# Shaping a nanobody against a Lactococcus DUF4176 protein

A tyrosine, flanked by leucines on a β-strand, is the most distinctive residue of this site, whose surrounding loops are rich in glutamate. The target is a DUF4176 domain-containing protein from Lactococcus, possibly a single domain of it.

Target sequence: MSSEEKKLNYLALGSVILLEGGEKRLMIIGRKQISSESKKEFDYAGVLFPEGYQSSENLYLFNHADIQSIFQLGLVDNEELDYQSVLSE

Starting nanobody (VHH): EVQLVESGGGVVQPGGSLRLSCAASGFTFSRVRMYWYRQAAGIERELIASITKDGDTDYADSVKGRFTISRDNSENTMYLQMNSLRAEDTGLYYCVKGVANSEVVGRDDNFLHWGQGTLVTVSS

Predicted complex (target, then binder):
């Protein structure tokens, strides 16, 4: 038996979600992001779904606690599980 | 349907004060971040203040110490208290609805909902 299981502390890239109070869904493209304006760290950066990345003016920073609904989880393979350890540092 | 109605704009002398109000309907006001933007003639819209659903505030350097954003979730209303007004504060002031406690990078009108604006004129 493995003595340790990796946990998902962050949603995988490509996950599609809806924020509380929002009308348009977002696709997650980044984790553990720091806003240059507020200097605050956010769990995620996202772009509008299905529009995707269009410019730096279309990025949304948010935290896991603000997610109301998850429509699709992104790919979770061994590379993602390994990277989850980096995100948890 | 999201509706944002600003009021309280007007003509005021330098050094004066105004209080703007934004009445909100068509969404759960207490669950979203709200903003005040302003636009002077010939200039792009400027974010001047924001308030999270939890009451945390942030201000542009140009208004810090003079303007105070607040919200009353029981009345679905956001306010902007403007003190020590200057000529450069002249412009159209917009109430803007955000989403949760998210931060928008840049000026993405597809995510934000905008009111019609209320005009503030600071002149002697």
């Amino acid at each position: 038996m493995s003595s340790e299981e990796k946990k998902l502390n962050y949603l995988a890239l490509g996950s599609v979600i809806l924020l509380e109070g929002g009308e348009k869904r977002l696709m997650i493209i980044g984790r553990k992001q720091i806003s240059s304006e507020s200097k605050k760290e956010f769990d995620y950066a996202g772009v509008l779904f299905p529009e995707g990345y269009q410019s730096s003016e279309n990025l949304y920073l948010f935290n896991h606690a603000d997610i109301q609904s998850i429509f699709q989880l992104g790919l979770v393979d061994n590379e993602e599980l390994d990277y989850q350890s980096v995100l948890s540092e | 349907e999201v509706q944002l109605v600003e009021s309280g704009g007007g003509v005021v002398q330098p050094g004066g004060s105004l209080r703007l109000s934004c009445a909100a309907s068509g969404f759960t006001f207490s669950r979203v971040r709200m903003y005040w933007y302003r636009q002077a003639a010939g200039i792009e819209r400027e974010l001047i203040a924001s308030i999270t659903k939890d009451g945390d505030t942030d201000y542009a350097d140009s208004v810090k110490g003079r303007f105070t954003i607040s919200r009353d979730n029981s009345e679905n209303t956001m306010y902007l208290q403007m003190n020590s007004l200057r000529a450069e504060d002249t412009g159209l002031y917009y109430c803007v609805k955000g989403v949760a406690n998210s931060e928008v990078v840049g000026r993405d009108d597809n995510f934000l909902h905008w009111g019609q604006g209320t005009l503030v004129t600071v002149s002697s």

Every structure here, and every gain, loss or neutral effect, is a computational estimate rather than a measurement. Numbering runs sequentially along each chain and follows no antibody scheme. Each variant is made from the best design so far, called the template. The starting nanobody cannot be placed reliably on the target.

## 1. Position 104

Serine in place of Val104 likely favors complex formation, according to the prediction. The nanobody now adopts a defined pose, with this CDR3 serine against target Tyr60. A smaller, unbranched side chain may fit better beside the ring, though there are no earlier contacts to compare. Ser104 enters the template.

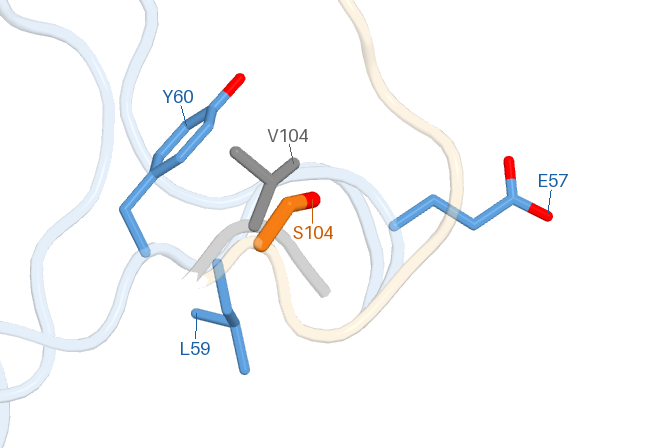
Serine (orange) in place of Val104 (gray), with target Glu57, Leu59 and Tyr60 in blue. These views use one predicted model apiece and draw its polar contacts as dashes; a bond that most other predictions lack is treated as absent in the text.

## 2. Position 99

On this prediction, serine in place of Val99 would make binding much weaker. The CDR3 valine rests against target Leu19 and Gly22, while the serine variant has no dependable pose. A small polar group is probably a poor partner for that leucine. Val99 stays.

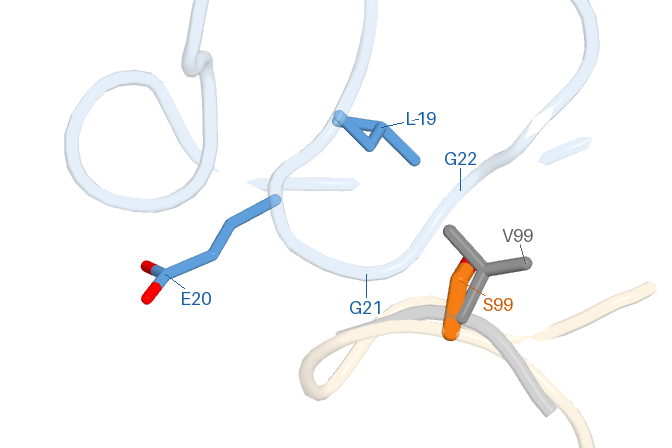
Serine in place of Val99, with target Leu19, Glu20, Gly21 and Gly22.

## 3. Positions 58, 102 and 107

Owing to asparagine in place of Asp58, alanine in place of Ser102 and proline in place of Arg107, the modelled complex strengthens. In CDR2, Asp58 has no lasting contact, whereas asparagine hydrogen-bonds to the backbone of target Glu37 and lies against Ser38. Shedding a negative charge near a glutamate may help. In CDR3, position 102 remains peripheral, and proline gives up the arginine's faint contact with target Glu57.

Binder Asp56 gains a salt bridge to target Lys40, and binder Gly106 a backbone hydrogen bond to target Glu57, although binder Lys53 loses its salt bridges. The credit cannot be divided, and all three replacements carry forward.

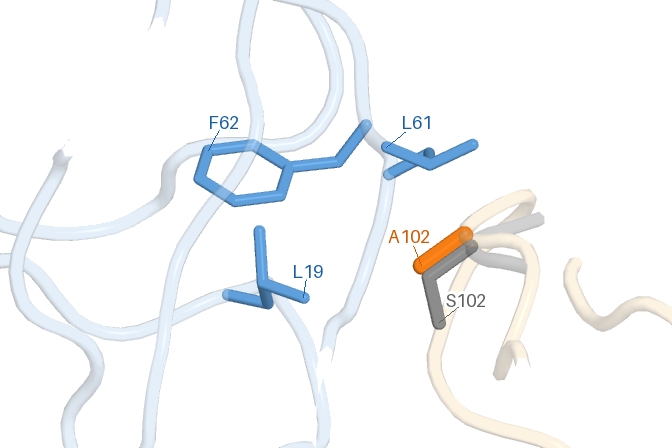
Alanine in place of Ser102, with target Leu19, Leu61 and Phe62.

## 4. Positions 58 and 110

If the binder takes proline in place of Asn58 and tyrosine in place of Asn110, predicted binding goes down. The tyrosine settles on target Leu48, which Asn110 only grazes, but proline loses the contacts with target Glu37 and Ser38. CDR3 also loses hydrogen bonds to target Glu57 and Asn58. The added packing apparently cannot cover these losses, and the template stands.

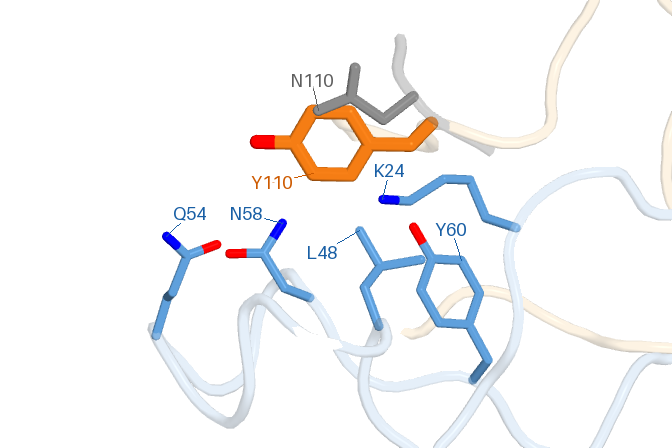
Tyrosine in place of Asn110, with target Lys24, Leu48 and Tyr60.

## 5. Position 99

Methionine in place of Val99 likely leaves complex formation about the same, as computed. The longer side chain trades target Leu19 for Gly22, Lys24 and Tyr60, while salt bridges elsewhere come and go. Given the serine result, this position seems to care more about hydrophobicity than exact shape. The template keeps valine.

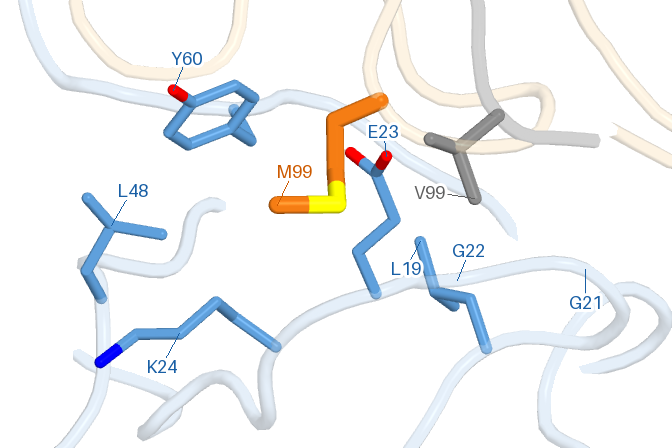
Methionine in place of Val99, with target Leu19, Gly22, Lys24 and Tyr60.

## 6. Positions 102, 108 and 111

On this prediction, methionine in place of Ala102, phenylalanine in place of Asp108 and tyrosine in place of Phe111 would make binding far weaker. No reliable pose remains. In the template, Asp108 hydrogen-bonds to target Asn58 and Tyr60, and Phe111 sits against target Leu19, Leu26 and Tyr60. Losing the aspartate's bonds or crowding position 102 could explain the drop, but these CDR3 replacements are not tested separately here. The variant is dropped.

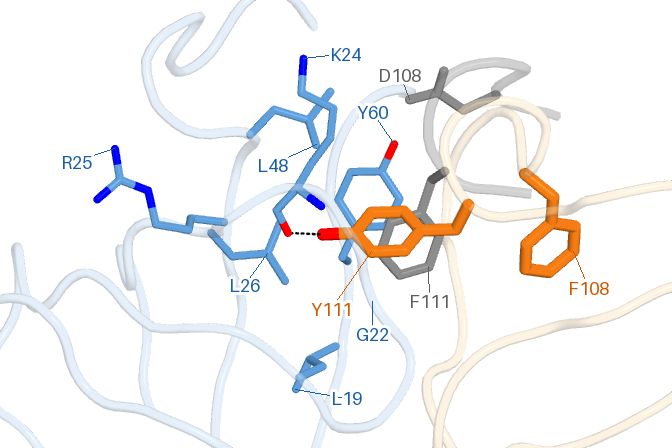
Tyrosine in place of Phe111 and phenylalanine in place of Asp108, with target Leu19, Leu26, Leu48 and Tyr60.

## 7. Positions 29 and 111

Owing to leucine in place of Phe29 and tyrosine in place of Phe111, the predicted complex strengthens greatly. Position 29, in CDR1, has no stable target contact before or after. The ring at 111 keeps target Leu26 and Tyr60, leaves Leu19, and picks up Lys24 and Leu48. Binder Asn110 gains a backbone hydrogen bond to target Lys24, and binder Lys53 regains its salt bridge to target Asp66.

An aromatic ring with a polar tip plausibly suits leucines bordered by a lysine, though Leu29 may contribute indirectly. The result also suggests that tyrosine alone does not explain variant 6. Both replacements join the template.

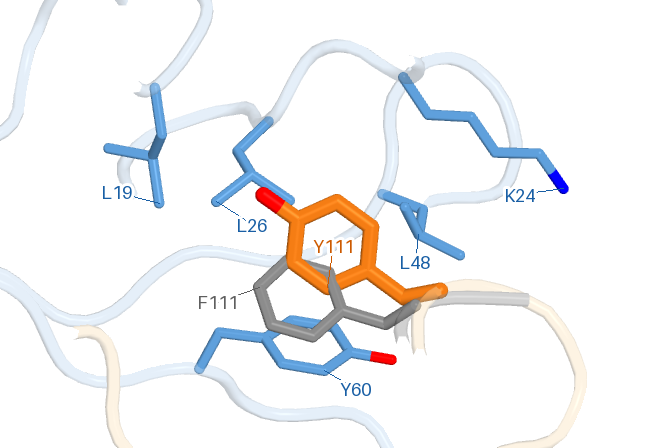
Tyrosine in place of Phe111, with target Lys24, Leu26, Leu48 and Tyr60.

## 8. Positions 58, 105 and 111

If the binder takes aspartate in place of Asn58, threonine in place of Val105 and phenylalanine in place of Tyr111, binding is expected to go down. Threonine adds hydrogen bonds to the target backbone at Ser56, Glu57 and Leu59, but loses valine's packing against Leu61. Aspartate gives up the hydrogen bond to target Glu37, and phenylalanine shifts from target Lys24 and Leu48 back to Leu19. The two reversions could mask any benefit from threonine. The template is unchanged.

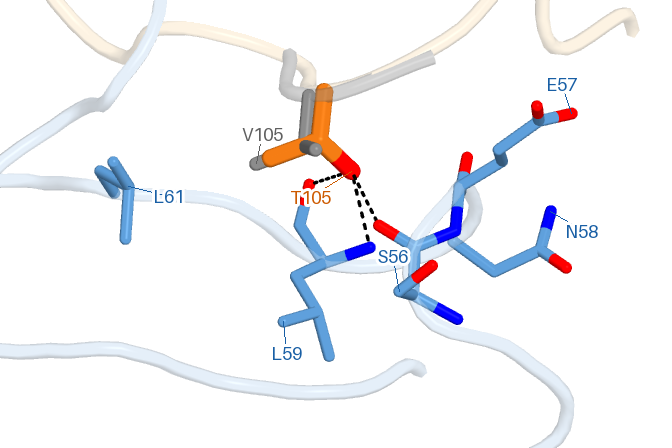
Threonine in place of Val105, with target Ser56, Glu57, Leu59 and Leu61.

## 9. Position 111

Histidine in place of Tyr111 is predicted to strongly disfavor complex formation. Of the tyrosine's target partners, histidine keeps only Leu48, and other CDR3 contacts rearrange. The smaller, more polar ring probably covers this largely hydrophobic patch poorly. Tyr111 stays.

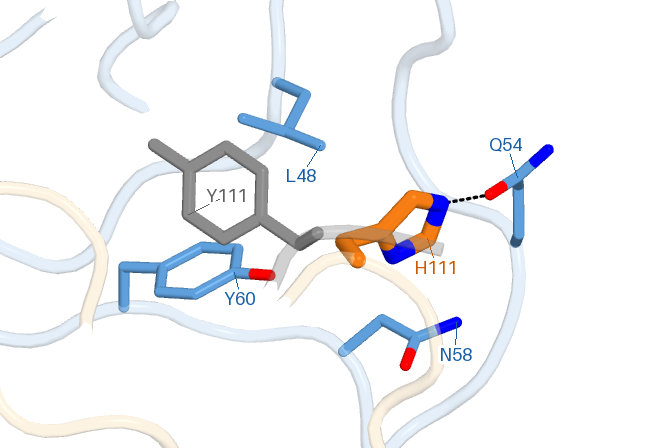
Histidine in place of Tyr111, with the old binder laid onto the new pose beside target Leu48, Gln54, Asn58 and Tyr60.

## 10. Position 102

On this prediction, tyrosine in place of Ala102 would make binding much weaker. Alanine lightly brushes target Leu19, Leu61, Phe62 and Asp66. Tyrosine instead leans on target Tyr60, and the salt bridge from binder Asp56 to target Lys40 disappears. The ring seems to find room only by shifting the nanobody, so light contact need not mean spare space. Alanine is retained.

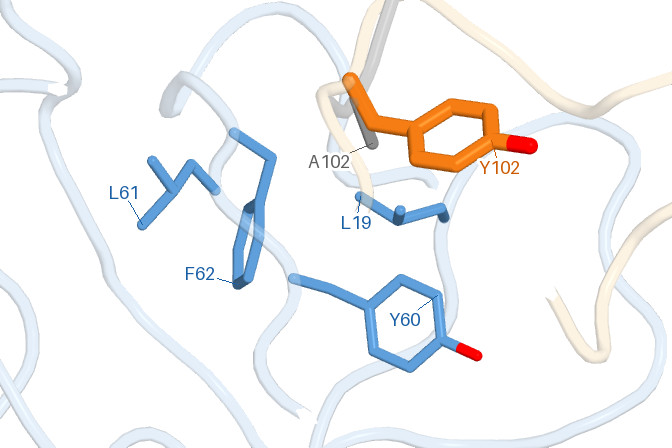
Tyrosine in place of Ala102, with target Leu19, Tyr60, Leu61 and Phe62.

## 11. Positions 31, 58 and 103

Owing to tyrosine in place of Arg31, lysine in place of Asn58 and aspartate in place of Glu103, the modelled complex weakens sharply. Its pose becomes uncertain.

In the template, Arg31 of CDR1 forms a salt bridge with target Glu20, and binder Asn58 hydrogen-bonds to target Glu37. Binder Glu103 hydrogen-bonds to target Ser35 and Ser38, lies against Phe42 and pairs with the backbone of Leu61. Aspartate may be too short to reach the serines, and tyrosine lacks arginine's charge, but any of the three could be responsible. None is kept.

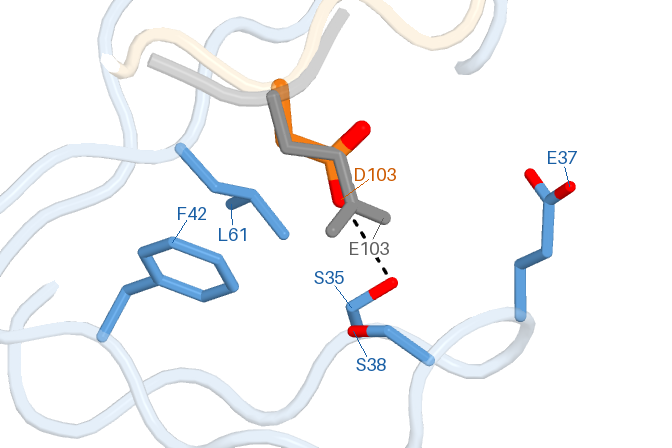
Aspartate in place of Glu103, with target Ser35, Ser38, Phe42 and Leu61.

## 12. Position 111

If the binder takes leucine in place of Tyr111, computed binding falls steeply. Leucine still meets target Leu26, Leu48 and Tyr60 but misses Lys24, and binder Lys53 loses its bridge to target Asp66. Hydrophobicity alone appears insufficient without the tyrosine's reach and shape. The template holds.

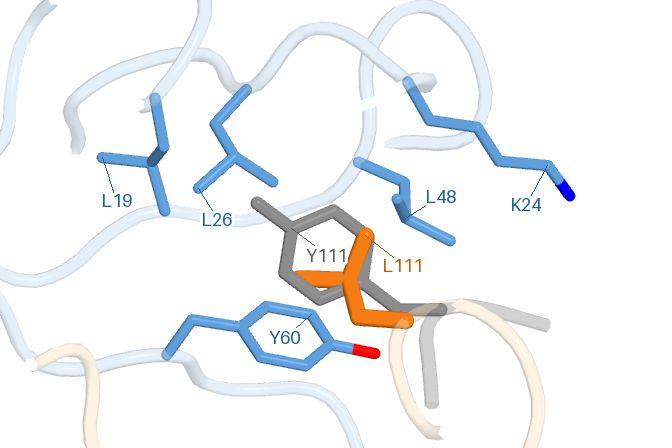
Leucine in place of Tyr111, with target Lys24, Leu26, Leu48 and Tyr60.

## 13. Positions 110 and 113

Lysine in place of Asn110, with leucine in place of His113, likely disfavors complex formation by a wide predicted margin. The backbone hydrogen bond from 110 to target Lys24 goes, as does the histidine's glancing contact with target Glu23. Neither new CDR3 residue holds a contact. Repulsion between the lysines is possible, but these small changes do not fully explain so large a drop. Both replacements are discarded.

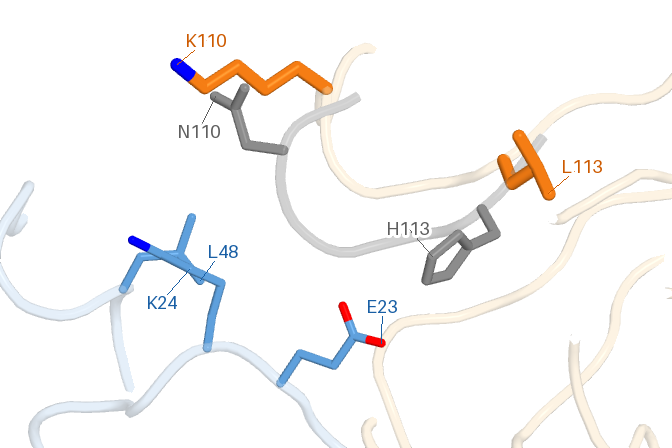
Lysine in place of Asn110 and leucine in place of His113, with target Glu23, Lys24 and Leu48.

## 14. Positions 100, 105 and 106

On this prediction, lysine in place of Ala100, phenylalanine in place of Val105 and tyrosine in place of Gly106 would make binding far weaker. The variant cannot be placed with confidence. In the template, Ala100 touches target Asp66, while Val105 and Gly106 pair backbone to backbone with target Leu59 and Glu57, respectively. Bulkier side chains may prevent that close approach, though no single cause is isolated. The template stands.

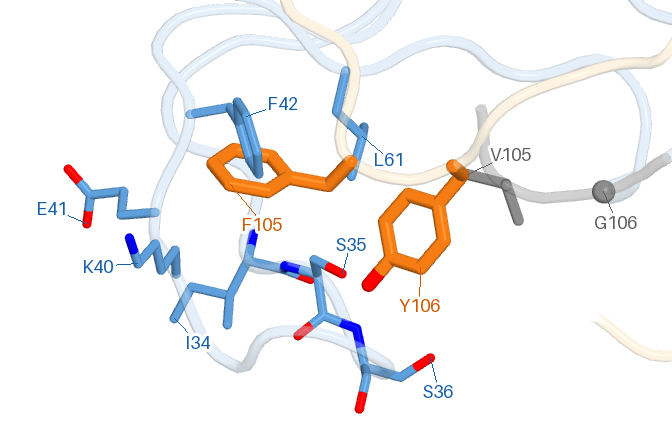
Phenylalanine in place of Val105 and tyrosine in place of Gly106, with the variant laid onto the earlier pose beside target Ser35, Lys40, Phe42 and Leu61.

## 15. Positions 33, 106 and 111

Owing to lysine in place of Arg33, glutamine in place of Gly106 and phenylalanine in place of Tyr111, the complex is expected to weaken greatly. In CDR1, lysine loses a marginal contact with target Phe42. Glutamine touches target Glu57 without glycine's backbone hydrogen bond, and phenylalanine retains only target Tyr60. That ring contacts less than it does in variant 8, suggesting that the accompanying replacements displace the loop. Nothing carries forward.

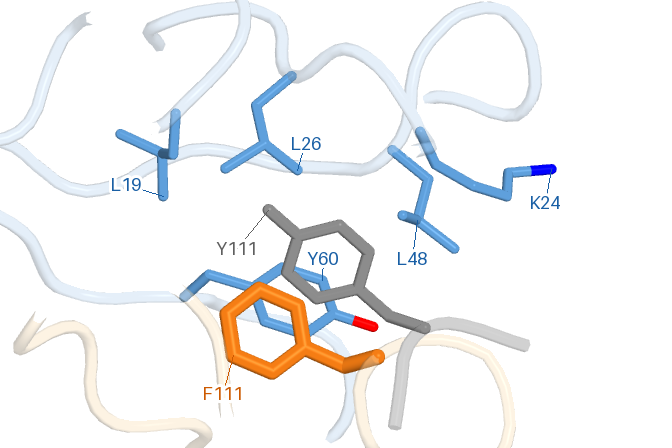
Phenylalanine in place of Tyr111, with target Lys24, Leu26, Leu48 and Tyr60.

## 16. Positions 104 and 106

If the binder takes glycine in place of Ser104 and leucine in place of Gly106, predicted binding drops sharply. No trustworthy pose emerges. Glycine removes the side chain that meets target Tyr60, and leucine may resist the backbone shape needed to bond with target Glu57. Either could unsettle CDR3, and neither is adopted.

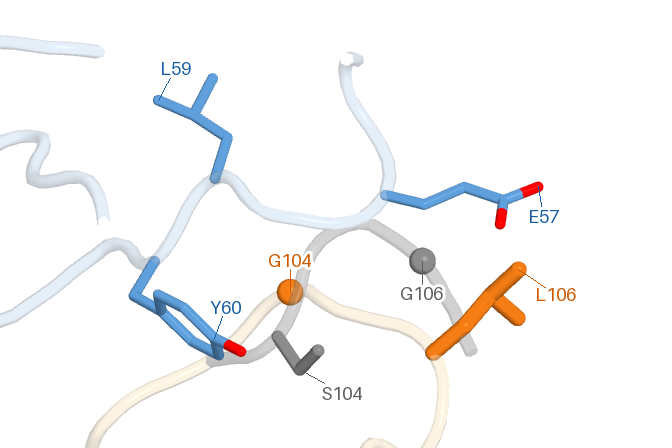
Glycine in place of Ser104 and leucine in place of Gly106, with target Glu57, Leu59 and Tyr60.

## 17. Position 104

Proline in place of Ser104 is computed to heavily disfavor complex formation. Like serine, it lies against target Tyr60, but binder Val99 leaves target Leu19 and binder Ala100 leaves target Asp66. Proline's constrained backbone probably reshapes the loop even while the local contact survives. Ser104 stays.

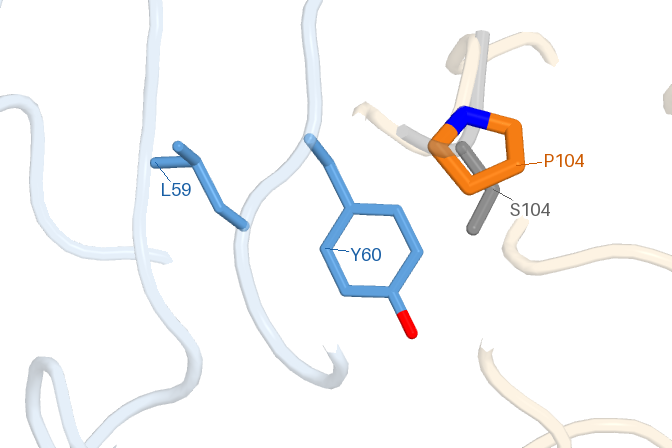
Proline in place of Ser104, with target Leu59 and Tyr60.

## What this target wants

The best design is variant 7, predicted to bind far better than the start. It carries Leu29, Asn58, Ala102, Ser104, Pro107 and Tyr111.

Final sequence: EVQLVESGGGVVQPGGSLRLSCAASGFTLSRVRMYWYRQAAGIERELIASITKDGDTNYADSVKGRFTISRDNSENTMYLQMNSLRAEDTGLYYCVKGVANAESVGPDDNYLHWGQGTLVTVSS

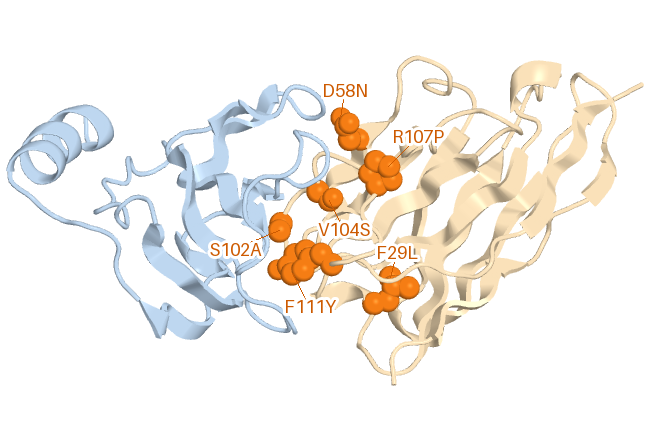
The final complex, with the target pale blue, the binder pale orange and side chains that differ from the start as orange spheres.

The predictions favor a CDR3 that runs along the strand bearing target Tyr60, with binder Glu103, Val105 and Gly106 bonding to the target backbone. They prefer a small residue at 102, serine at 104 and a hydrophobic side chain, valine or methionine, at 99. At 111 they favor tyrosine, spanning target Lys24, Leu26, Leu48 and Tyr60.

Polar partners surround this core. Binder Arg31, Lys53 and Asp56 complement target Glu20, Asp66 and Lys40, respectively, while binder Asn58, Glu103, Asp108 and Asn110 supply hydrogen bonds. None of these is tested alone.

The clearest things to avoid, on these predictions, are serine at 99, tyrosine at 102, valine or proline at 104, and histidine or leucine at 111. Every variant that replaces Gly106 also fares badly, though always alongside other replacements.